# Reading the interface between a nanobody and thioredoxin

The target is a thioredoxin from Paenibacillus: MAIQHATDSTFQGLLQIEGVAVVNFWAAWCGPCKMFAPVLEEFEREANDSIRVIKVNVDENPITSDKFQIMSIPTTIIFKDGKLIYKEPGILPKSVLAQLTASEWNGKWWVSL

The starting binder is a nanobody (VHH): EVQLVESGGGLVQPGGSLRLSCTTSTSLSGFSETGWYRQAPGKQRELVASISRGGSTTYADSMKGRFTISRDNARNTVFLEMNNLTTEDTAVYYCNAETLSRRLGYELYWGQGTQVTVSS

Backbone model:
């Protein structure tokens, strides 16, 4: 499954999935976002069909970015069955992405409130 | 359990009008946003119109001036009035609701959809 590039009008529809949505907020001027991109691409290539990888360019999609209060980039938000279970700024290792998206994982360890 | 039930879809001629209704099983004041999306065959599900808890409305550019979202909080119902319909408006229309709290509480709910077909 290829990485999906959301817009403000398509984002909620892309969350309509039986499974996990991994959302990456990024921008072209963001150096750390460039370092994270190949990690995210490798993760997507190895992910099963129940995992959808979504990228949201914050310069092009201010409504979605403002809704989730994206204060720094890159930021990863993970949704399971339409429910937010994880939100954290920064680059993540592929192994952490795999752990957060595993079917047994329930989000208790990483959800920041 | 939150349930959203759409009604009002059907077959209409080009230039015609329809009013869609979405009744929610819980108070509309419990949602940060409610609204309408549509999905035509082979296309992504896309925003048509939404209304916030405070009453602010948002419309997709292609619907501007033809569609009106409104609500009746007492009846837990959100409406979409669609005017000057064209064949390009043919799609399944989905009611949508979301909750968003100060903390990381976010949930997204969908109805089953109602078919709108614009055909002469």

Every structure and outcome here is computed, not measured. Numbering runs sequentially along each chain and follows no antibody scheme.

The nanobody sits on the target using both CDR3 and its framework. In CDR3, Tyr106 rests against target Phe68, Phe79 and Leu84, and Leu108 against target Gln12 and Leu15. Their backbones hydrogen-bond to those of target Leu84 and Gly82, respectively. Between them, binder Glu107 lies along target Lys83, a strand residue. The target's helical Lys67 forms a salt bridge with binder Glu98 and touches binder Leu100.

From the framework, Tyr37, Arg45 and Trp110 together cover target Gln12, Gly13 and Gln16, with Tyr37 hydrogen-bonding to Gln12. Binder Leu47 adds a backbone hydrogen bond to target Ser9. This design is our first baseline.

## Round 1

We begin with Leu100Ile, Arg103Met and Tyr106Arg on the binder. Leu100 touches target Lys67, Arg103 has no steady partner, and Tyr106 covers the target's hydrophobic patch of Phe68, Phe79 and Leu84.

Predicted binding is sharply down against the baseline, and the variant cannot be placed reliably. I suspect the charge brought to that patch, but three simultaneous mutations leave the cause open.

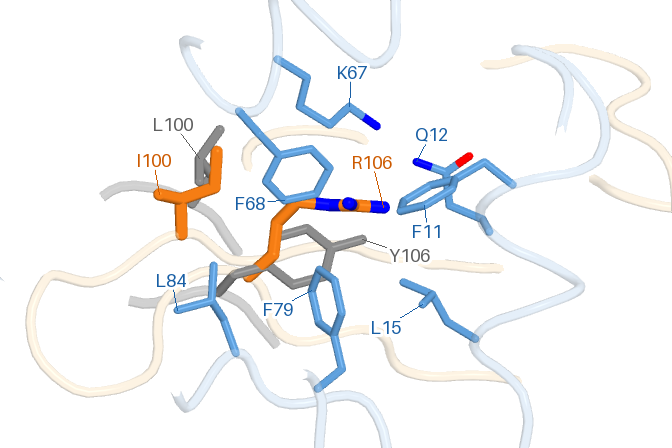
Tyr106Arg and Leu100Ile are overlaid on the earlier pose, with old side chains gray, new ones orange, and target residues, including Lys67, Phe68 and Phe79, blue. Dashes in these pictures mark polar contacts in a single prediction; the description keeps to bonds found in a majority of the models.

## Round 2

Arg103Lys, Tyr106Lys and Leu108Ile change the unengaged arginine, the tyrosine on the patch, and the leucine against target Gln12 and Leu15.

Assuming the binder acquires all three, the complex is expected to be much less stable. No dependable pose emerges. Lysine probably stands in poorly for an aromatic ring, and isoleucine's branch near the backbone may also fit badly.

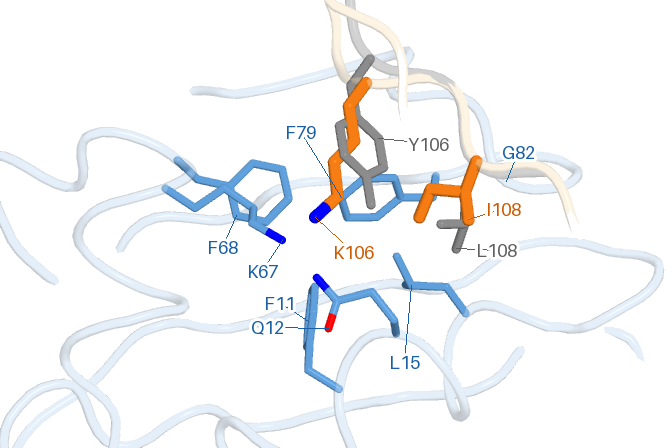
Tyr106Lys and Leu108Ile are overlaid on the earlier pose near target Leu15, Phe68 and Phe79.

## Round 3

Tyr106Arg now comes alone, replacing the ring that meets target Phe68, Phe79 and Leu84.

Introducing it greatly lowers the binder's predicted affinity, and leaves its position uncertain. This mutation is therefore enough to produce a loss like that in round 1. The likely reason is that arginine's charge is costly to strip of water, and these nonpolar residues offer little in return.

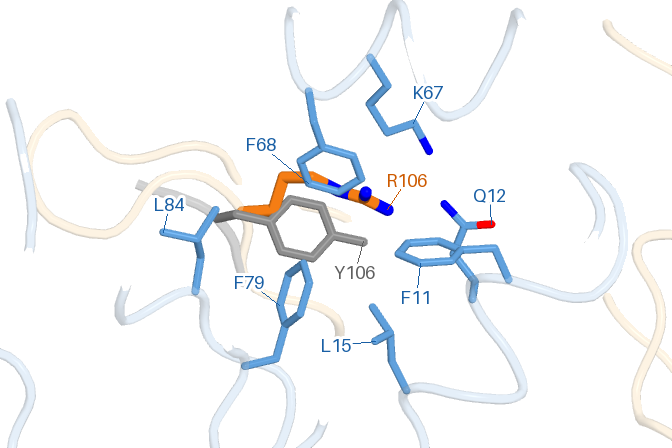
Tyr106Arg is overlaid on the earlier pose beside target Phe68, Phe79 and Leu84.

## Round 4

The binder takes Glu98Gln, Arg103Lys and Leu108Arg. Glu98 pairs with target Lys67, while Leu108 leans on target Gln12 and Leu15.

These changes steeply decrease its computed affinity. There is no trustworthy pose to inspect, but glutamine cannot form a salt bridge, and arginine would bring charge toward target Leu15. Either could account for the loss.

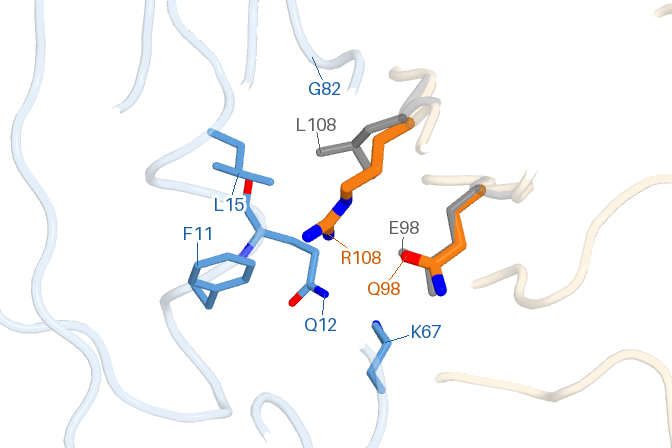
Leu108Arg and Glu98Gln are superposed on the earlier pose near target Gln12, Leu15 and Lys67.

## Round 5

Arg103Val and Leu104Ile alter two binder residues without steady contacts, while Tyr106Leu replaces the ring on the target's hydrophobic patch.

Carrying these, the binder is predicted to be severely impaired relative to the baseline, and finds no clear placement. Hydrophobicity alone may be insufficient at position 106, since leucine lacks tyrosine's reach and flat face, although the other mutations could contribute.

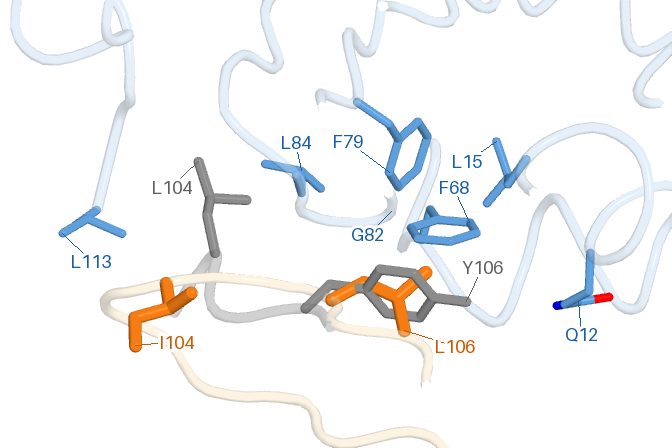
Tyr106Leu and Leu104Ile are overlaid on the earlier pose near target Phe68, Phe79 and Leu84.

## Round 6

Arg103Lys comes with Tyr106Ser and Glu107Lys. The old tyrosine and glutamate lie against target Leu84 and Lys83, respectively.

Given these mutations, the binder is expected to bind far worse, and its pose is unresolved. Serine would leave much of the patch uncovered, and the new Lys107 could repel target Lys83.

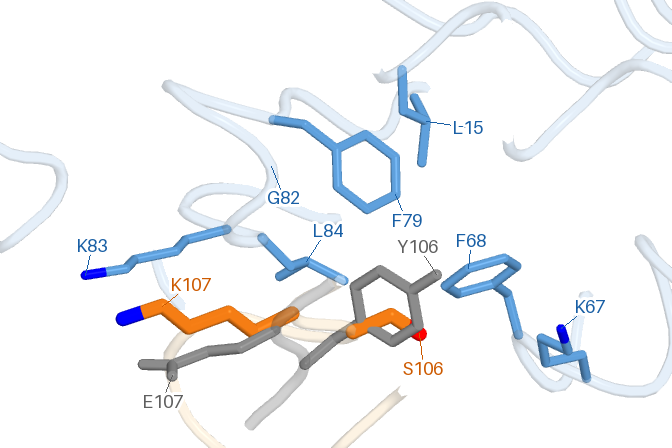
Tyr106Ser and Glu107Lys are superposed on the earlier pose beside target Phe79, Lys83 and Leu84.

## Round 7

Next are Arg103Asn, Tyr106Arg and Leu108Tyr, which replace both CDR3 residues whose backbones pair with target Leu84 and Gly82.

Modelled binding is far down against the baseline, with no reliable pose. Tyr106Arg does that by itself, so we learn only that the other two fail to rescue it.

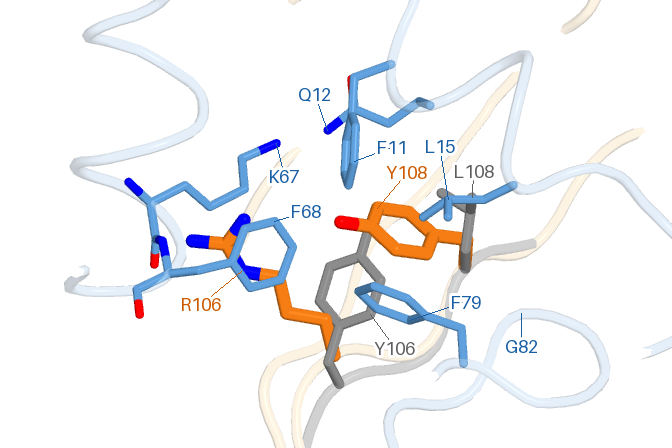
Tyr106Arg and Leu108Tyr are overlaid on the earlier pose near target Leu15, Phe68 and Gly82.

## Round 8

Arg103Phe and Leu104Phe put rings at two unengaged binder positions, and Leu108Gly removes the side chain touching target Gln12 and Leu15.

With these, the complex is predicted to be less stable. Binder Phe103 grazes the target's Trp110 and Ser112, and Phe104 its Val111. Gly108 keeps the backbone bond to target Gly82, but the leucine's packing is gone, as is binder Tyr37's hydrogen bond to target Gln12. The glancing contacts presumably cannot repay those losses.

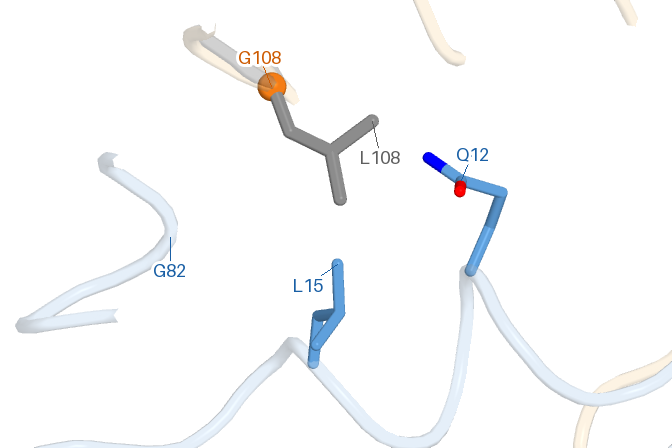
Leu108Gly is shown with target Gln12, Leu15 and Gly82.

## Round 9

Thr34Asn in CDR1 joins Arg102Pro and Leu104Gly in CDR3. None of the old residues holds a steady target contact.

Introducing them greatly raises predicted affinity, and all three enter the new baseline. Asn34 and Pro102 make no steady contact, and Gly104 only brushes target Leu84. The gains lie elsewhere: binder Glu33 forms a salt bridge with target Lys67, Glu98 packs against that lysine, and binder Asn96 hydrogen-bonds to target Gln12.

Proline restricts the backbone while glycine permits unusual turns, so the pair may help CDR3 settle, though no single mutation can take the credit.

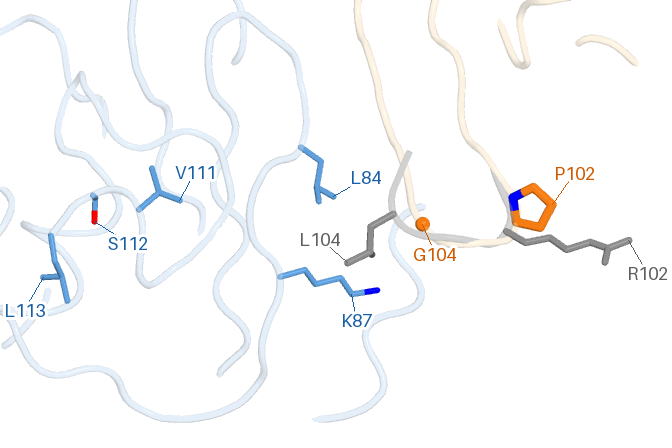
Leu104Gly and Arg102Pro appear with target Leu84, Lys87 and Val111.

## Round 10

Gly104Trp, Glu107His and Leu108Ile replace binder residues that respectively brush target Leu84, lie along Lys83, and meet Gln12 and Leu15.

Together they sharply decrease computed affinity, leaving no convincing pose. Tryptophan could hinder the loop's turn, histidine gives up a negative charge beside a lysine, and isoleucine reshapes a packed side chain. These effects cannot be separated here.

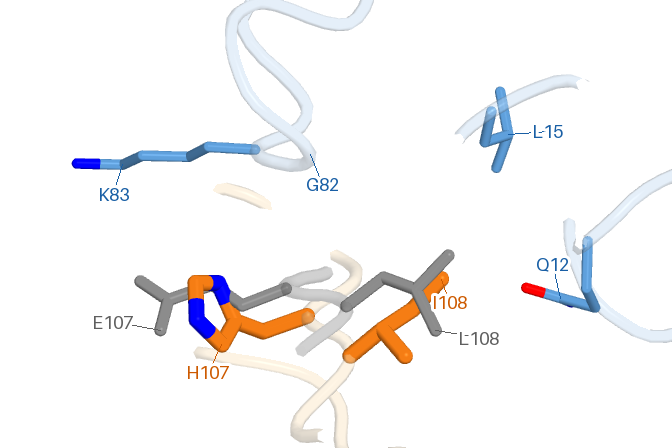
Leu108Ile and Glu107His appear with target Gln12, Leu15, Gly82 and Lys83.

## Round 11

Asn34Met and Gly54Ser change CDR1 and CDR2 residues without steady contacts, while Gly104Leu restores the starting leucine where glycine skims target Leu84.

Carrying these, the binder is heavily impaired in modelled binding. None of the new residues steadily engages the target, and binder Asn96, Glu98 and Tyr106 all lose hydrogen bonds to target Gln12. Two round 9 mutations are overwritten, so an indirect effect on loop shape seems plausible.

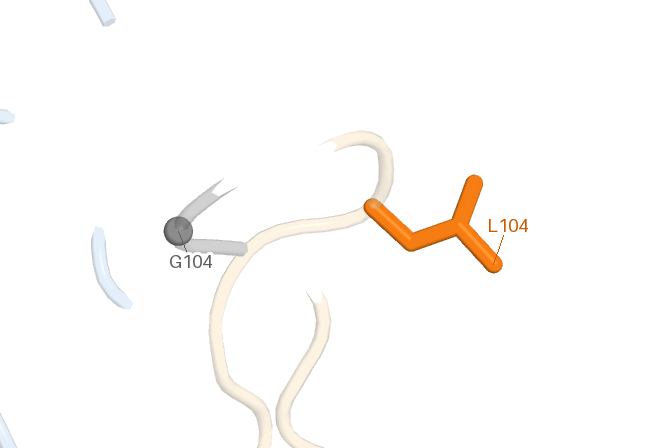
Gly104Leu is shown with the old binder laid onto the new pose and no target residue close enough to draw.

## Round 12

Leu108Asn alone puts an amide of similar size in place of the leucine against target Gln12 and Leu15.

Given this mutation, the binder is expected to bind much worse, and cannot be confidently positioned. Asparagine could still offer its backbone to target Gly82, so I infer that the leucine's nonpolar packing matters in its own right.

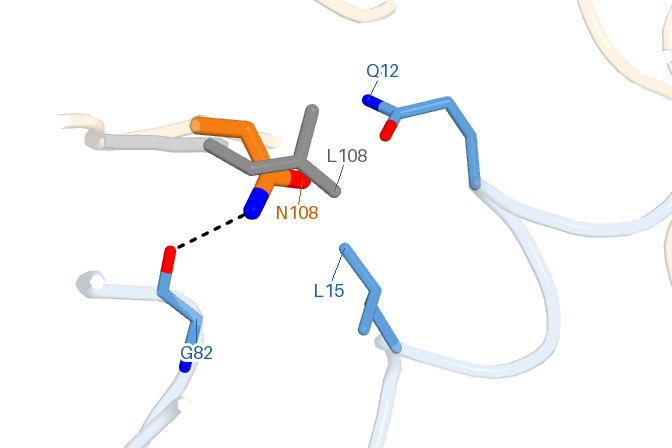
Leu108Asn is shown beside target Gln12, Leu15 and Gly82.

## Round 13

Gly105Asp adds an acidic side chain at a CDR3 position with no steady target contact.

Predicted binding is up against the baseline, and Asp105 is carried forward. It finds no steady partner either, and binder Tyr37, Asn96 and Glu98 actually lose hydrogen bonds to target Gln12. The contacts do not explain this gain; altered loop preferences or longer-range electrostatics are only possibilities.

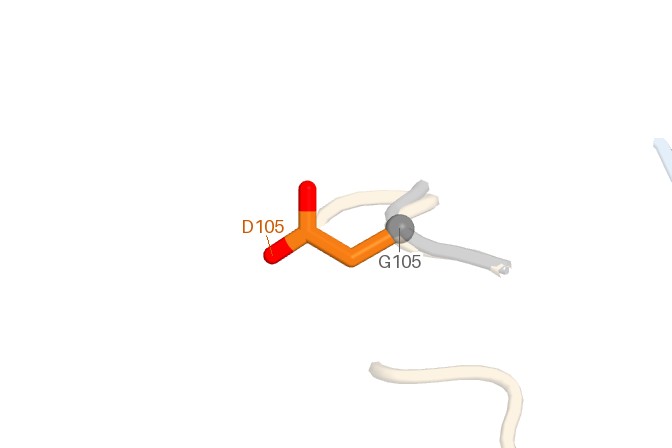
Gly105Asp is shown with no target residue near enough to draw.

## Round 14

Ser101Thr adds a methyl group to another CDR3 residue without a steady partner.

The complex is expected to be about as stable as before, so the baseline stays. Thr101 remains unengaged, which fits a neutral result, and binder Arg45 loses its packing against target Gln16 at little apparent cost.

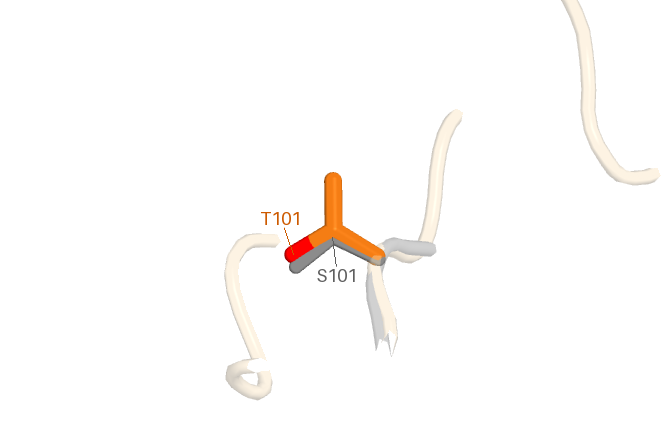
Ser101Thr is shown with no target residue in drawing range.

## Round 15

Leu100Tyr, Gly104Tyr and Tyr106Trp enlarge the binder residues that touch target Lys67, skim Leu84 and cover the hydrophobic patch, respectively.

Introducing them lowers predicted affinity. Yet Trp106 keeps the tyrosine's contacts and adds target Leu15, Tyr104 rests on target Lys83 and Ile85, and binder Asn96 and Glu98 regain hydrogen bonds to target Gln12. Tyr100, however, loses touch with target Lys67. That loss, or giving up the flexible glycine, may outweigh the additions.

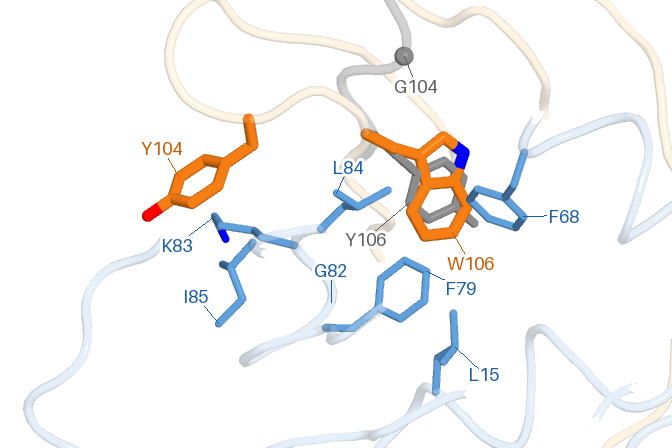
Tyr106Trp and Gly104Tyr appear with target Leu15, Phe68, Phe79, Lys83, Leu84 and Ile85.

## Round 16

The binder receives Asn96Thr, Gly104Phe and Glu107Asp. The first two old residues lightly touch target Gln12 and Leu84, and Glu107 lies against target Lys83.

These changes greatly decrease its computed affinity, and no pose is dependable. Aspartate keeps the charge but may be too short to pack, while phenylalanine may disfavor a turn that glycine allows.

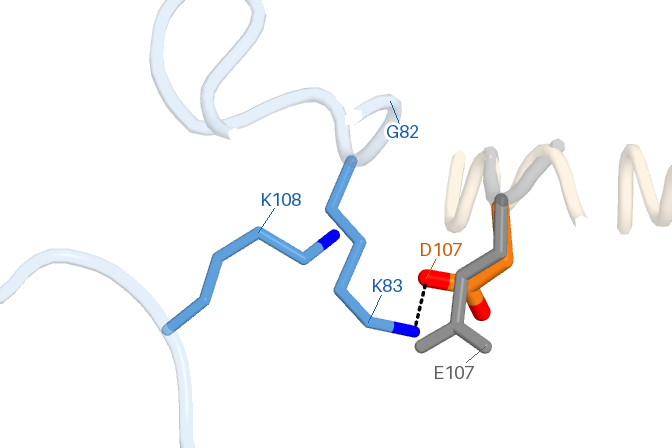
Glu107Asp is shown with target Gly82, Lys83 and Lys108.

## Round 17

Thr99Asp, Leu100Met and Ser101Thr change consecutive CDR3 residues, of which only Leu100 steadily contacts the target, at Lys67.

Carrying them, the binder is improved in predicted binding and becomes the baseline. Met100 reaches both target Lys67 and Phe68, and binder Glu98 now packs against and hydrogen-bonds to target Gln12. Asp99 and Thr101 have no steady contacts. Methionine's longer, flexible chain is an attractive explanation, particularly as Ser101Thr alone is neutral, but Asp99 could help indirectly.

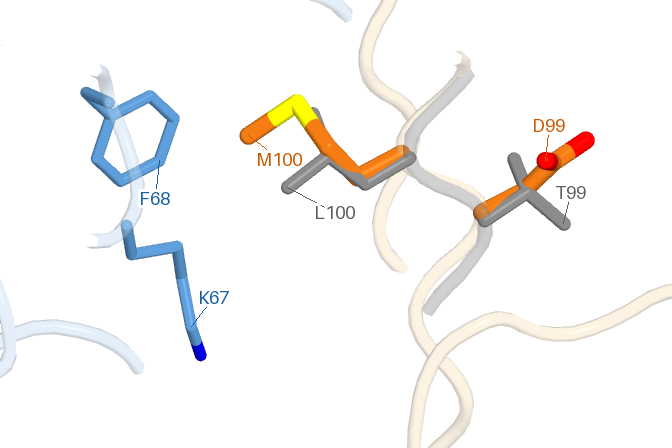
Leu100Met and Thr99Asp appear with target Lys67 and Phe68.

## Round 18

Glu98Tyr, Tyr106Met and Leu108Thr replace the binder's link between target Gln12 and Lys67, its ring on the patch, and its leucine against target Leu15.

With these, the binder is predicted to bind far worse and has no settled placement. Giving up a salt bridge, an aromatic face and some nonpolar bulk together is probably too costly.

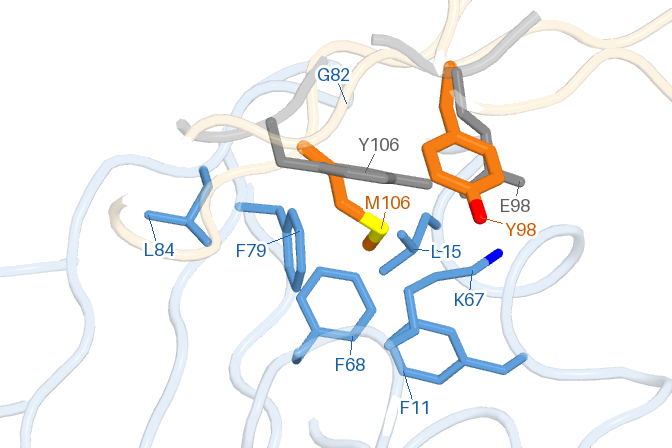
Tyr106Met and Glu98Tyr are overlaid on the earlier pose near target Lys67, Phe68 and Phe79.

## Round 19

Glu33Tyr, Gly104Tyr and Leu108Gly alter the binder's CDR1 partner for target Lys67, the glycine by target Leu84, and the leucine on target Gln12 and Leu15.

Computed binding is steeply down against the baseline, with no reliable pose. Leu108Gly and Gly104Tyr each appear in earlier variants that keep a pose, so their combination or the missing salt bridge may tip the balance.

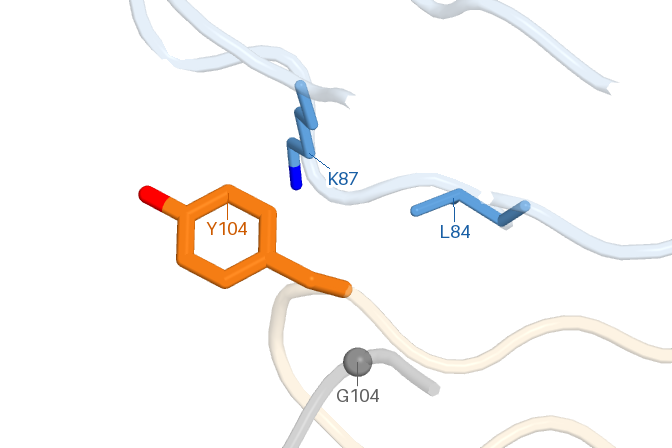
Gly104Tyr is superposed on the earlier pose near target Leu84 and Lys87.

## The resulting design and what the target wants

The best design overall comes from round 17: EVQLVESGGGLVQPGGSLRLSCTTSTSLSGFSENGWYRQAPGKQRELVASISRGGSTTYADSMKGRFTISRDNARNTVFLEMNNLTTEDTAVYYCNAEDMTPRGDYELYWGQGTQVTVSS

It carries Thr34Asn, Thr99Asp, Leu100Met, Ser101Thr, Arg102Pro, Leu104Gly and Gly105Asp. Its interface is confidently modelled, and its predicted binding is far better than at the start.

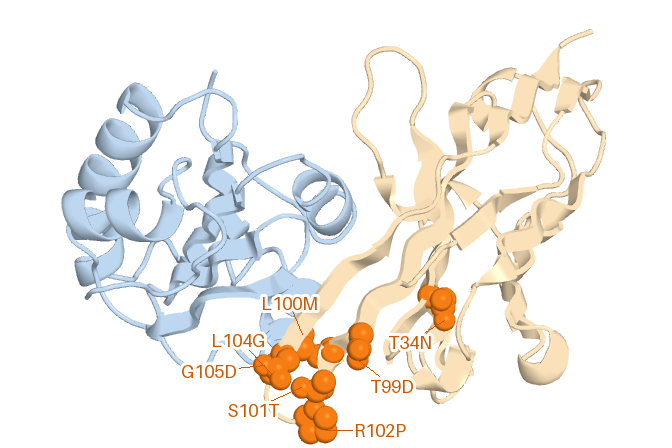
The whole final complex shows the target in pale blue, the binder in pale orange, and side chains that differ from the start as orange spheres.

The predictions favor an aromatic residue at binder position 106, against target Phe68, Phe79 and Leu84. Tyrosine is best supported, while tryptophan fits but is never tested alone. They also favor leucine at 108, against target Gln12 and Leu15, with both positions keeping their backbone hydrogen bonds. Arginine at 106 and asparagine at 108 are the clearest things to avoid, since each causes a large predicted loss alone.

Around target Lys67, the favored arrangement is two binder acids, Glu33 and Glu98, plus a flexible hydrophobic residue such as Met100 that also reaches target Phe68. Binder Glu107 stays against target Lys83. These preferences rest on combined mutations, and the framework contacts from Tyr37, Gln44, Arg45, Leu47 and Trp110 are never tested by mutation.

Finally, the predictions favor a CDR3 containing Pro102, Gly104 and Asp105, and every combination that replaces that glycine fares worse. Six of the seven retained mutations have little or no target contact, which suggests preserving the anchors while tuning the loop that presents them.